# Substitutions in a minibinder against a bacterial lysozyme

Our target is a bacterial lysozyme: MNISANGIAFIKNEEQFRSKPYLDSVGVPTIGYGSTVYENGKDVTLKDAPITEKRATELLIHKLSTRYLPAVNKGLKVAVNQNQFDALASFIYNVGPGGTDSTLFKKINYGIKDRATIEYWFGVWCKGTVNCKKVVLPGLVARRKREANLFLK

Our starting minibinder is: SLERDIRRLQRKLARDMRKEMRRFERSLRRQGRSLSEVLSREDRRAYEQMIEANKETIRNAMRFGASVKEAEYLIAFIVREARKWLYSKAQ

The predicted pose of the binder on its target:
């Protein structure tokens, strides 16, 4: 399967667009929607010119098509609908291709797709919790919930 | 045993997250900055709350059938996200 336009839009809404190159949290030069390499395999550098959102989307689609969607397709042992595929693609883009070895994928591959199971096993892949005044990392909790809701549509 | 594995993985999570805080502090000191200039007391408390909440995430995932391998990958993911959070405070 391939990700839909709706799935691409979903990922873009979950990822922050950065037009200028920057260092990620482990010191890797990054641009756009989280790209570290261009289509020709050349690494992003901090001296690279800013890119447009359109260009960043092209890099995102390339990265998904070459590094993430193959893993999702390999990890799925059952047929899924487009919403389910798009949700899993967003998930794997965020947590990495190793996420196909998760209990979430095991449950789906056994045909177990009830709301409680899907919400739970998406949810373990967030560190979000409520602090005393604010939810410290509410974005990941909310993202996992939105991914589960997309899967369950 | 399952409980022994859970306790070991919870200790690894806490150790790795606290190691990231120490690395972050050393990075700030190399820039001539103190931890207190960048992280409020509330931020530091929130970080410890993240550790405790994610210890429970590990325990519950293991109780509901996650493997040690999956839990180790999940720990690495949590530590990565904690690192992102710390560095976002330094900007």
């Amino acid at each position: 399967m391939n990700i839909s336009a709706n799935g691409i839009a979903f990922i873009k809404n979950e990822e922050q667009f950065r037009s200028k190159p920057y260092l990620d949290s482990v010191g890797v030069p990054t641009i756009g929607y989280g790209s570290t390499v261009y289509e020709n395999g050349k690494d992003v550098t901090l001296k690279d010119a800013p890119i447009t959102e359109k260009r960043a989307t092209e890099l995102l689609i390339h990265k998904l098509s070459t590094r993430y969607l193959p893993a999702v397709n390999k990890g799925l042992k059952v047929a899924v609908n487009q919403n389910q595929f798009d949700a899993l693609a967003s998930f794997i883009y965020n947590v990495g291709p190793g996420g196909t070895d998760s209990t979430l994928f095991k449950k789906i591959n056994y045909g177990i797709k009830d709301r409680a199971t899907i919400e739970y096993w998406f949810g373990v892949w967030c560190k979000g919790t409520v602090n005393c005044k604010k939810v410290v990392l509410p974005g990941l909790v909310a993202r996992r919930k939105r991914e589960a809701n997309l899967f369950l549509k | 045993s399952l409980e022994r594995d859970i306790r070991r993985l919870q200790r690894k999570l806490a150790r790795d997250m606290r190691k990231e805080m120490r690395r972050f502090e050393r990075s700030l000191r190399r820039q001539g900055r103190s931890l207190s200039e960048v992280l409020s007391r509330e931020d530091r408390r929130a970080y410890e709350q993240m550790i405790e909440a994610n210890k429970e995430t590990i325990r519950n995932a293991m109780r509901f059938g996650a493997s040690v391998k999956e839990a180790e990958y999940l720990i690495a993911f949590i530590v990565r996200e904690a690192r992102k959070w710390l560095y976002s405070k330094a900007q």

Every structure and every change in binding we discuss is computed from a model of the interface, and none is measured.

## Design 1: A46G

We begin in the binder's second helix, where A46G removes the methyl group of Ala46, a residue with no lasting target contact. Binding-wise, the variant is predicted to be essentially unchanged. Gly46 makes no lasting contact either, so the methyl probably contributes little. The starting design remains the running best.

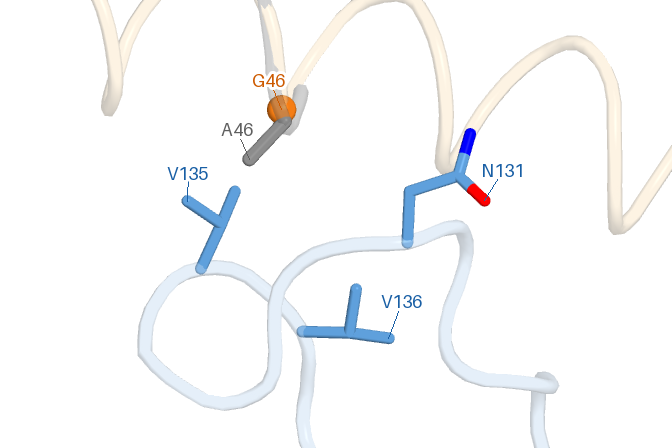
A46G is shown near target Asn131, Val135 and Val136, with the old side chain in gray, the new in orange and target residues in blue. Only one of the repeated predictions is pictured each time, with dashes for its possible hydrogen bonds; the description keeps to bonds found in a majority of the models.

## Design 2: Y73L

Y73L replaces Tyr73 in the binder's third helix, which hydrogen-bonds to the backbone of target Val95 and rests against Gly98 and Trp125. The predicted effect on binding is about neutral. Leu73 only grazes target Gly98, Asp101 and Trp125, which suggests that the ring and its hydrogen bond are dispensable. We stay with the starting design.

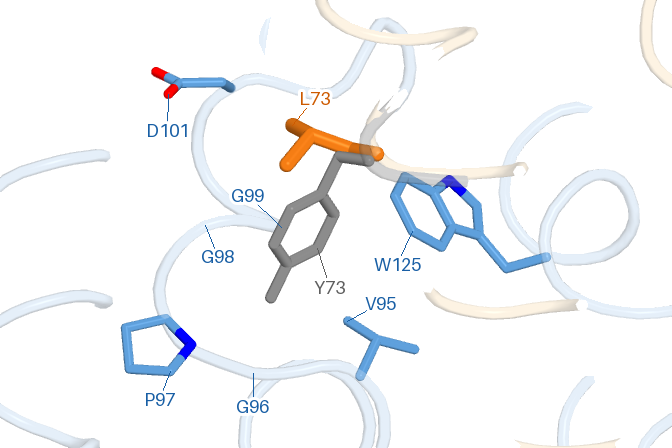
Y73L is shown with target Val95, Gly98, Asp101 and Trp125.

## Design 3: G65T

Binder Gly65, in the loop between the second and third helices, just brushes target Thr103. The computed affinity conferred by G65T falls far below that of the running best. The variant cannot be placed reliably on the target. Perhaps the turn needs a backbone shape that glycine adopts easily and branched threonine does not, and we keep glycine.

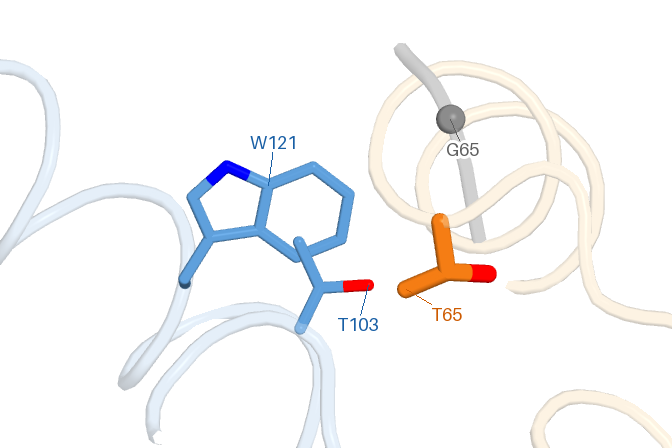
G65T is laid onto the earlier design's pose, beside target Thr103 and Trp121.

## Design 4: W85F

W85F shrinks Trp85, which sits late in the binder's third helix against target Leu137. Against the target, this form is predicted to perform on a par with the running best. Phe85 leans on target Val136 instead, apparently trading one hydrophobic contact for a similar one. We leave tryptophan in place.

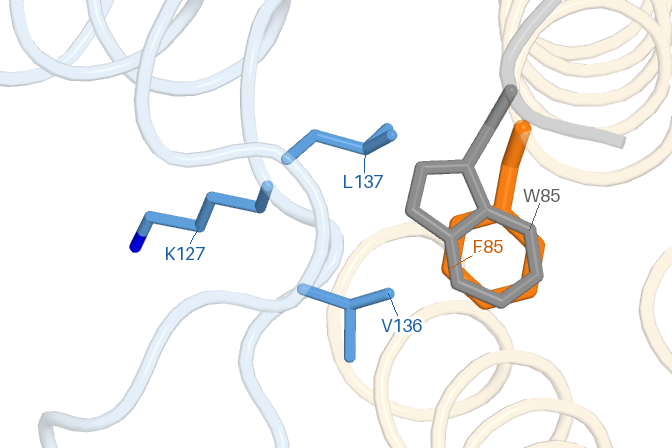
W85F is shown with target Lys127, Val136 and Leu137.

## Design 5: R80K

Arg80, in the binder's third helix, hydrogen-bonds to the backbone of target Asn94. As a result of R80K, predicted affinity decreases. No dependable binding pose emerges. Since lysine keeps the positive charge, we can infer that arginine's reach or hydrogen-bonding geometry matters, and Arg80 stays.

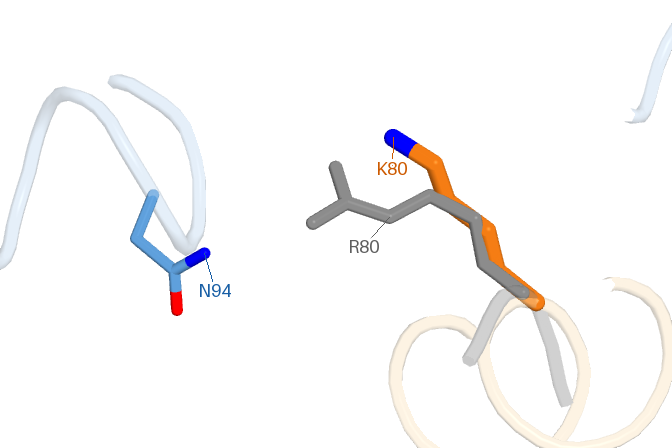
R80K is shown with target Asn94.

## Design 6: R80E

R80E reverses the charge of that same binder arginine, the partner of target Asn94. Binding-wise, the variant is predicted to be impaired. Its placement is again uncertain, but glutamate cannot donate a hydrogen bond to a backbone carbonyl, which may explain the loss. We set it aside.

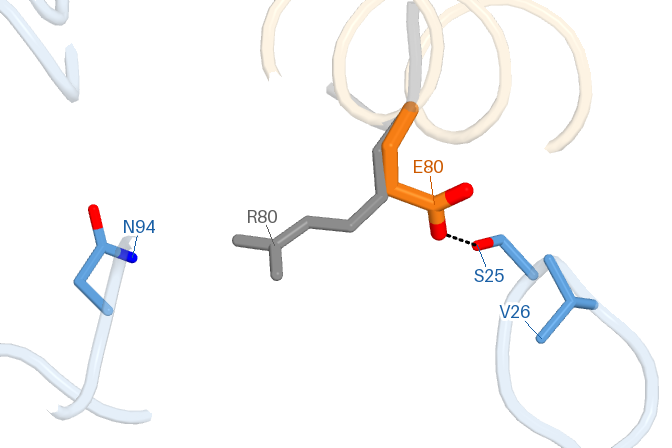
R80E is shown with target Ser25, Val26 and Asn94.

## Design 7: I78K

I78K replaces Ile78, which lies in the binder's third helix against target Lys127. The modelled effect on binding is positive. Lys78 hydrogen-bonds to the backbone of target Val124 and Cys126. Meanwhile, binder Glu70 loses its packing with target Trp125, and binder Phe77 and Glu81 lose theirs with target Leu140. A flexible amine reaching backbone carbonyls seems to outweigh those losses, and this becomes the running best.

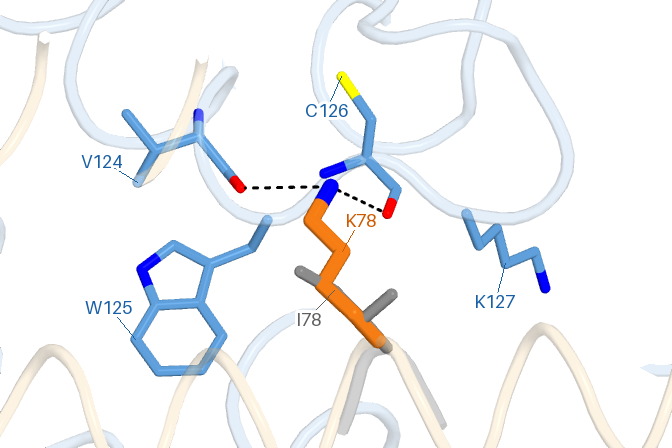
I78K is shown with target Val124, Trp125, Cys126 and Lys127.

## Design 8: F64R+Y73L+L74N

Now we take F64R+Y73L+L74N together. Binder Phe64, ending the second helix, rests on target Tyr120 and Trp121. In the third helix, binder Tyr73 meets target Val95, Gly98 and Trp125, while binder Leu74 lies against target Val124 and Trp125. The predicted affinity of the combination exceeds that of the running best.

Arg64 keeps the same aromatic partners, and Leu73 makes only glancing contact. Asn74 stays against target Trp125 and hydrogen-bonds to the backbone of Val124, while binder Lys69 gains a salt bridge with target Asp101. These polar links plausibly help, though this design alone cannot divide the credit. We carry all three substitutions forward.

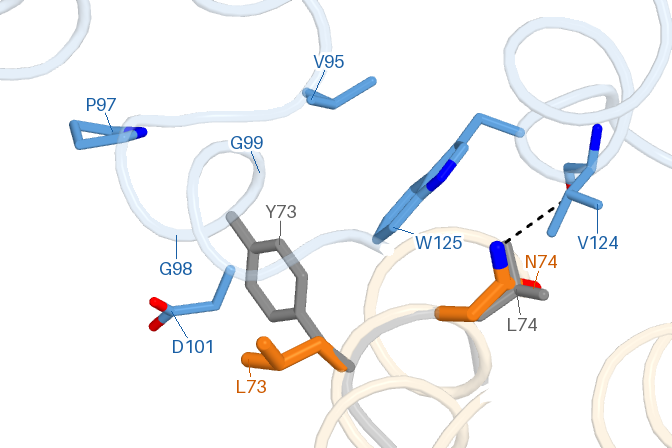
Y73L and L74N are shown with target Val95, Gly98, Asp101, Val124 and Trp125.

## Design 9: E56K

E56K reverses the charge of Glu56, a residue of the binder's second helix with no persistent target contact. Against the target, this form is expected to perform better than the running best.

Lys56 has no persistent contact either, but the interface shifts. Binder Met50 gains packing with target Thr129 and Val130, and binder Asn54 with target Gly128. Binder Lys78, Glu81 and Trp85 lose their respective links to target Cys126, Lys127 and Leu137. The benefit is presumably indirect, and the contacts do not settle its cause. E56K joins the running best.

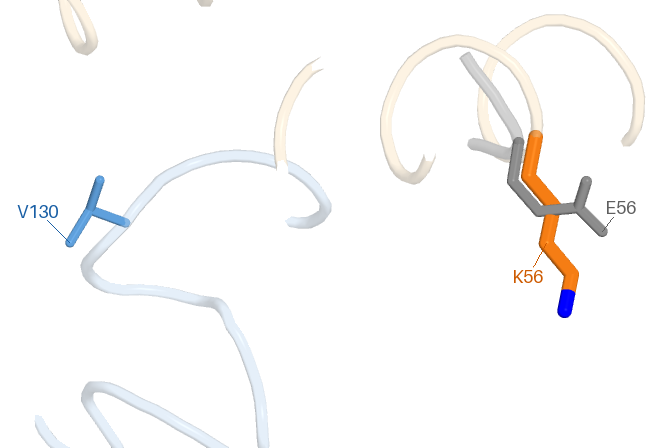
E56K is shown with target Val130.

## Design 10: I51R

Ile51, also in the binder's second helix, has no regular partner on the target. As a result of I51R, computed affinity decreases. Arg51 finds no partner either, and binder Met50, Asn54 and Lys78 lose packing with target Val130, Gly128 and Trp125, respectively. Isoleucine may help hold the helices in position, and we keep it.

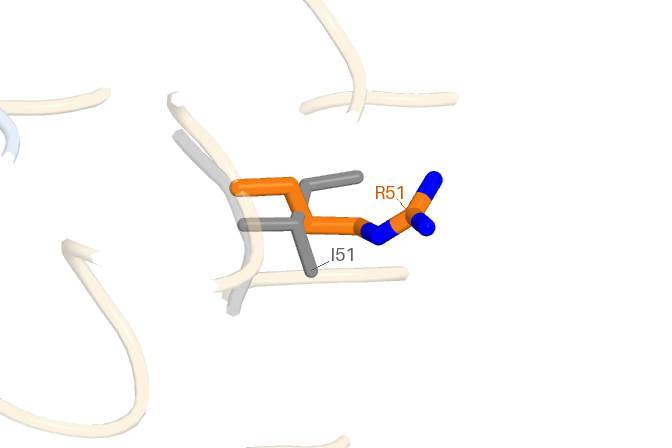
I51R is shown with no target residue close enough to draw.

## Design 11: E81Q

E81Q removes the charge from Glu81, which touches target Thr129 from the binder's third helix. Binding-wise, the variant is modelled as impaired. Gln81 has no sustained contact. Binder Arg80 moves its hydrogen bond from the backbone of target Asn94 to that of Val95, binder Phe77 picks up target Asn94, and binder Lys84 leaves target Ser25. Glutamate's charge may help orient its basic neighbours, and it stays.

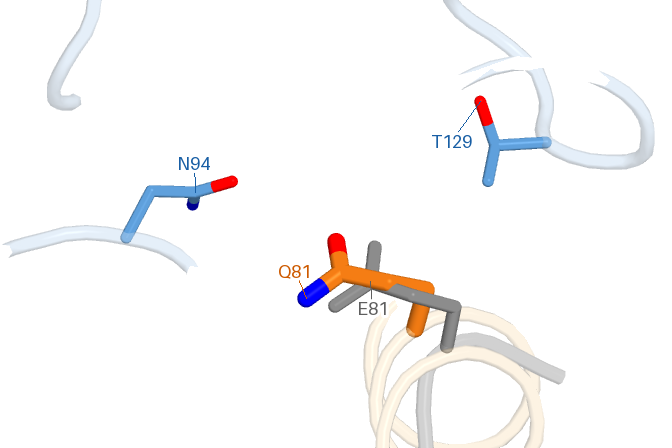
E81Q is shown with target Asn94 and Thr129.

## Design 12: N60T+A71M+A76S

In N60T+A71M+A76S, we change binder Asn60, which skims target Tyr120 from the second helix, and two third-helix alanines without steady contacts. The predicted effect on binding is positive.

Thr60 hydrogen-bonds to target Tyr120, Met71 grazes target Val124, and Ser76 has no steady partner. Binder Phe77 also gains packing with target Asn94. The new hydrogen bond is a possible explanation, but no substitution here is tested alone. All three enter the running best.

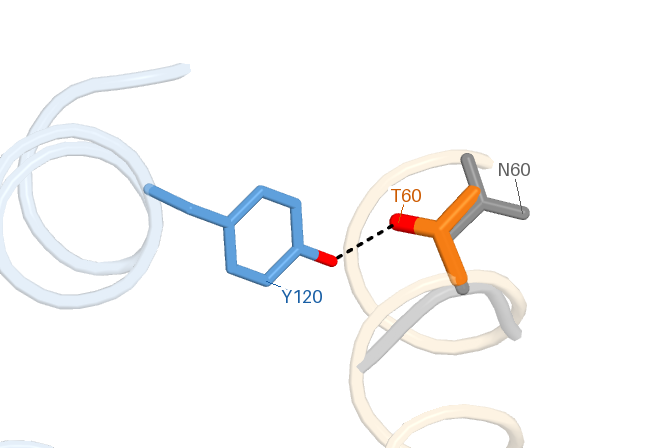
N60T is shown with target Tyr120.

## Design 13: R80G

R80G removes the side chain with which binder Arg80 reaches the backbone of target Asn94. The predicted affinity trails that of the running best by a wide margin. Gly80 makes no lasting contact, and binder Met50 and Glu81 come away from target Gly128 and Thr129. Glycine may loosen the helix, but the losses with lysine and glutamate also point to a need for arginine's own hydrogen bonding. We retain Arg80.

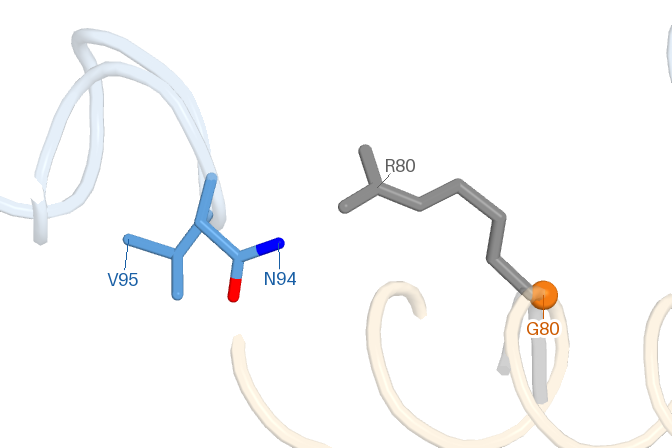
R80G is shown with target Asn94 and Val95.

## Design 14: N54Y+T57K+A61Y

N54Y+T57K+A61Y enlarges three residues along the binder's second helix. Asn54 hydrogen-bonds to the backbone of target Gly128, and Thr57 rests on target Val124. Ala61 sits against target Trp121 and Val124, with its own backbone hydrogen-bonded to target Tyr120.

Against the target, this form is predicted to perform far worse than the running best. It has no trustworthy pose. The larger side chains probably crowd a close-fitting face, although we cannot single one out, and none is kept.

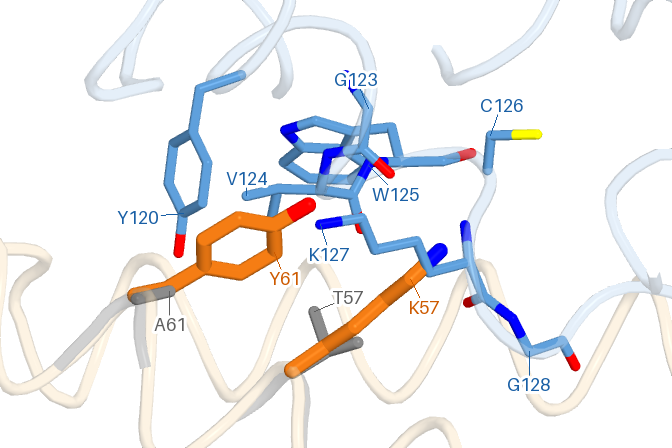
A61Y and T57K are laid onto the earlier design's pose, near target Tyr120, Val124 and Gly128.

## Design 15: K84L

Lys84, in the binder's third helix, lies against target Ser25. As a result of K84L, modelled affinity drops sharply. With no reliable pose, contacts cannot explain so large a loss. Leucine may simply suit this polar spot poorly, and we keep lysine.

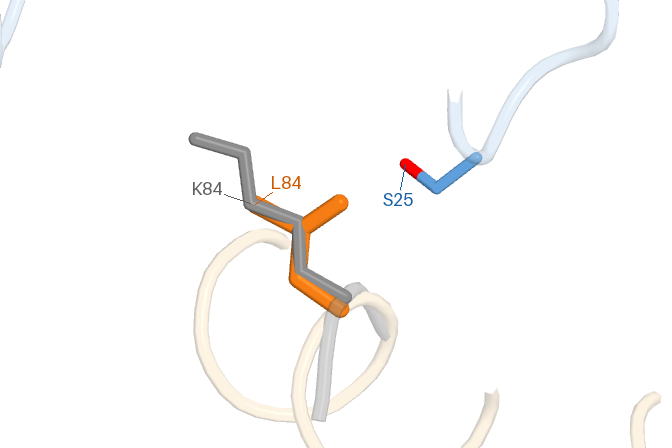
K84L is laid onto the earlier design's pose, beside target Ser25.

## Design 16: A66L+E70Q+F77M

A66L+E70Q+F77M spans the binder's loop and third helix. In the loop, Ala66 touches target Trp121. Binder Glu70 lies against target Ser102, Thr103 and Trp125, hydrogen-bonding to the backbone and side chain of Thr103. Binder Phe77 covers target Asn94, Val95 and Trp125.

Binding-wise, the variant is predicted to be severely impaired, and its position on the target is unresolved. Crowding at the loop, weaker hydrogen bonds or the missing aromatic ring could each contribute. We adopt none of these substitutions.

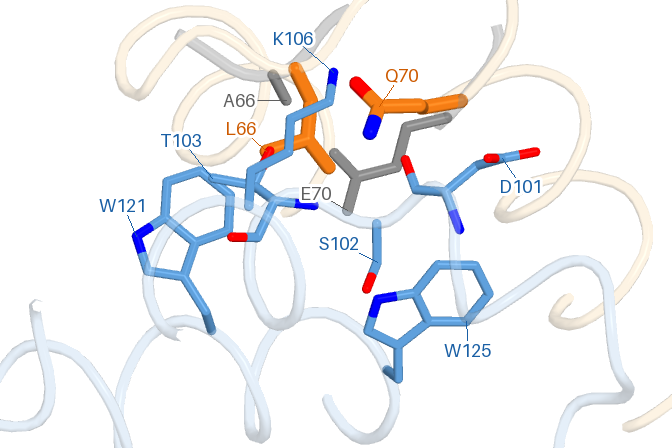
E70Q and A66L are laid onto the earlier design's pose, near target Ser102, Thr103, Trp121 and Trp125.

## Design 17: N74L

N74L restores the original leucine in the binder's third helix, where Asn74 hydrogen-bonds to the backbone of target Val124 and touches Trp125. The computed effect on binding is negative. Leu74 touches both residues but cannot make that hydrogen bond. Binder Met50 also loses target Gly128, and binder Lys78 loses packing with target Trp125 and Thr129. This reversal isolates Asn74 as useful, probably through its backbone bond, so it stays.

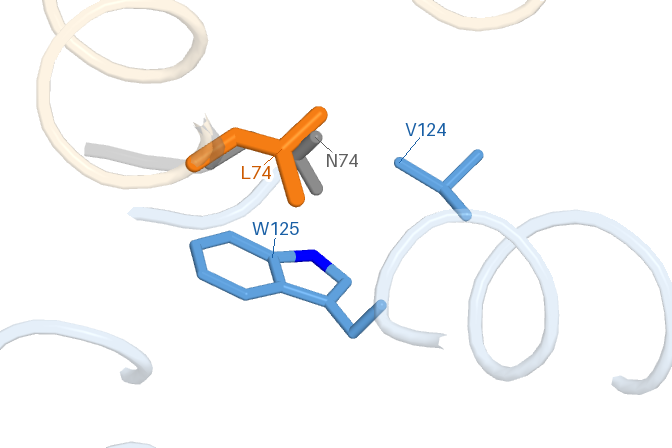
N74L is shown with target Val124 and Trp125.

## What this lysozyme wants from a binder

Our overall best is design 12, which carries E56K+N60T+F64R+A71M+Y73L+L74N+A76S+I78K. It is predicted to bind far better than the start, with a confidently modelled interface.

Its sequence is: SLERDIRRLQRKLARDMRKEMRRFERSLRRQGRSLSEVLSREDRRAYEQMIEANKKTIRTAMRRGASVKEMELNISFKVREARKWLYSKAQ

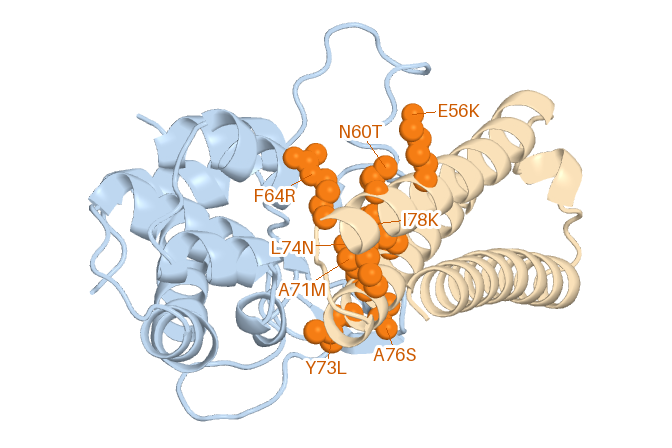
The whole final complex is shown with the target in pale blue, the binder in pale orange and side chains that differ from the start as orange spheres.

The predictions favor side chains that donate hydrogen bonds to the target's exposed backbone. Binder Asn74 reaches target Val124, binder Lys78 reaches target Val124 and Lys127, and binder Arg80 reaches target Asn94. At positions 74 and 78, these donors outperform the original hydrophobic residues, and at 80 even lysine is no substitute for arginine.

Around them, the favored design sets Phe77 against target Val95 and Trp125, Glu70 against target Thr103, and Lys69 against target Asp101. Compact binder residues at 57, 60, 61 and 66 fit the target patch formed by Tyr120, Trp121 and Val124, while binder Asn54 bonds to the backbone of target Gly128. Our evidence for these comes only from modelled contacts and grouped substitutions.

The predictions also favor binder Ile51, Lys56 and Gly65, despite their having little or no target contact, and they tolerate leucine at 73 and phenylalanine at 85. They argue against replacing Arg80, neutralizing Glu81, putting leucine at 84, or loading the contact face of the binder's second helix with bulky side chains.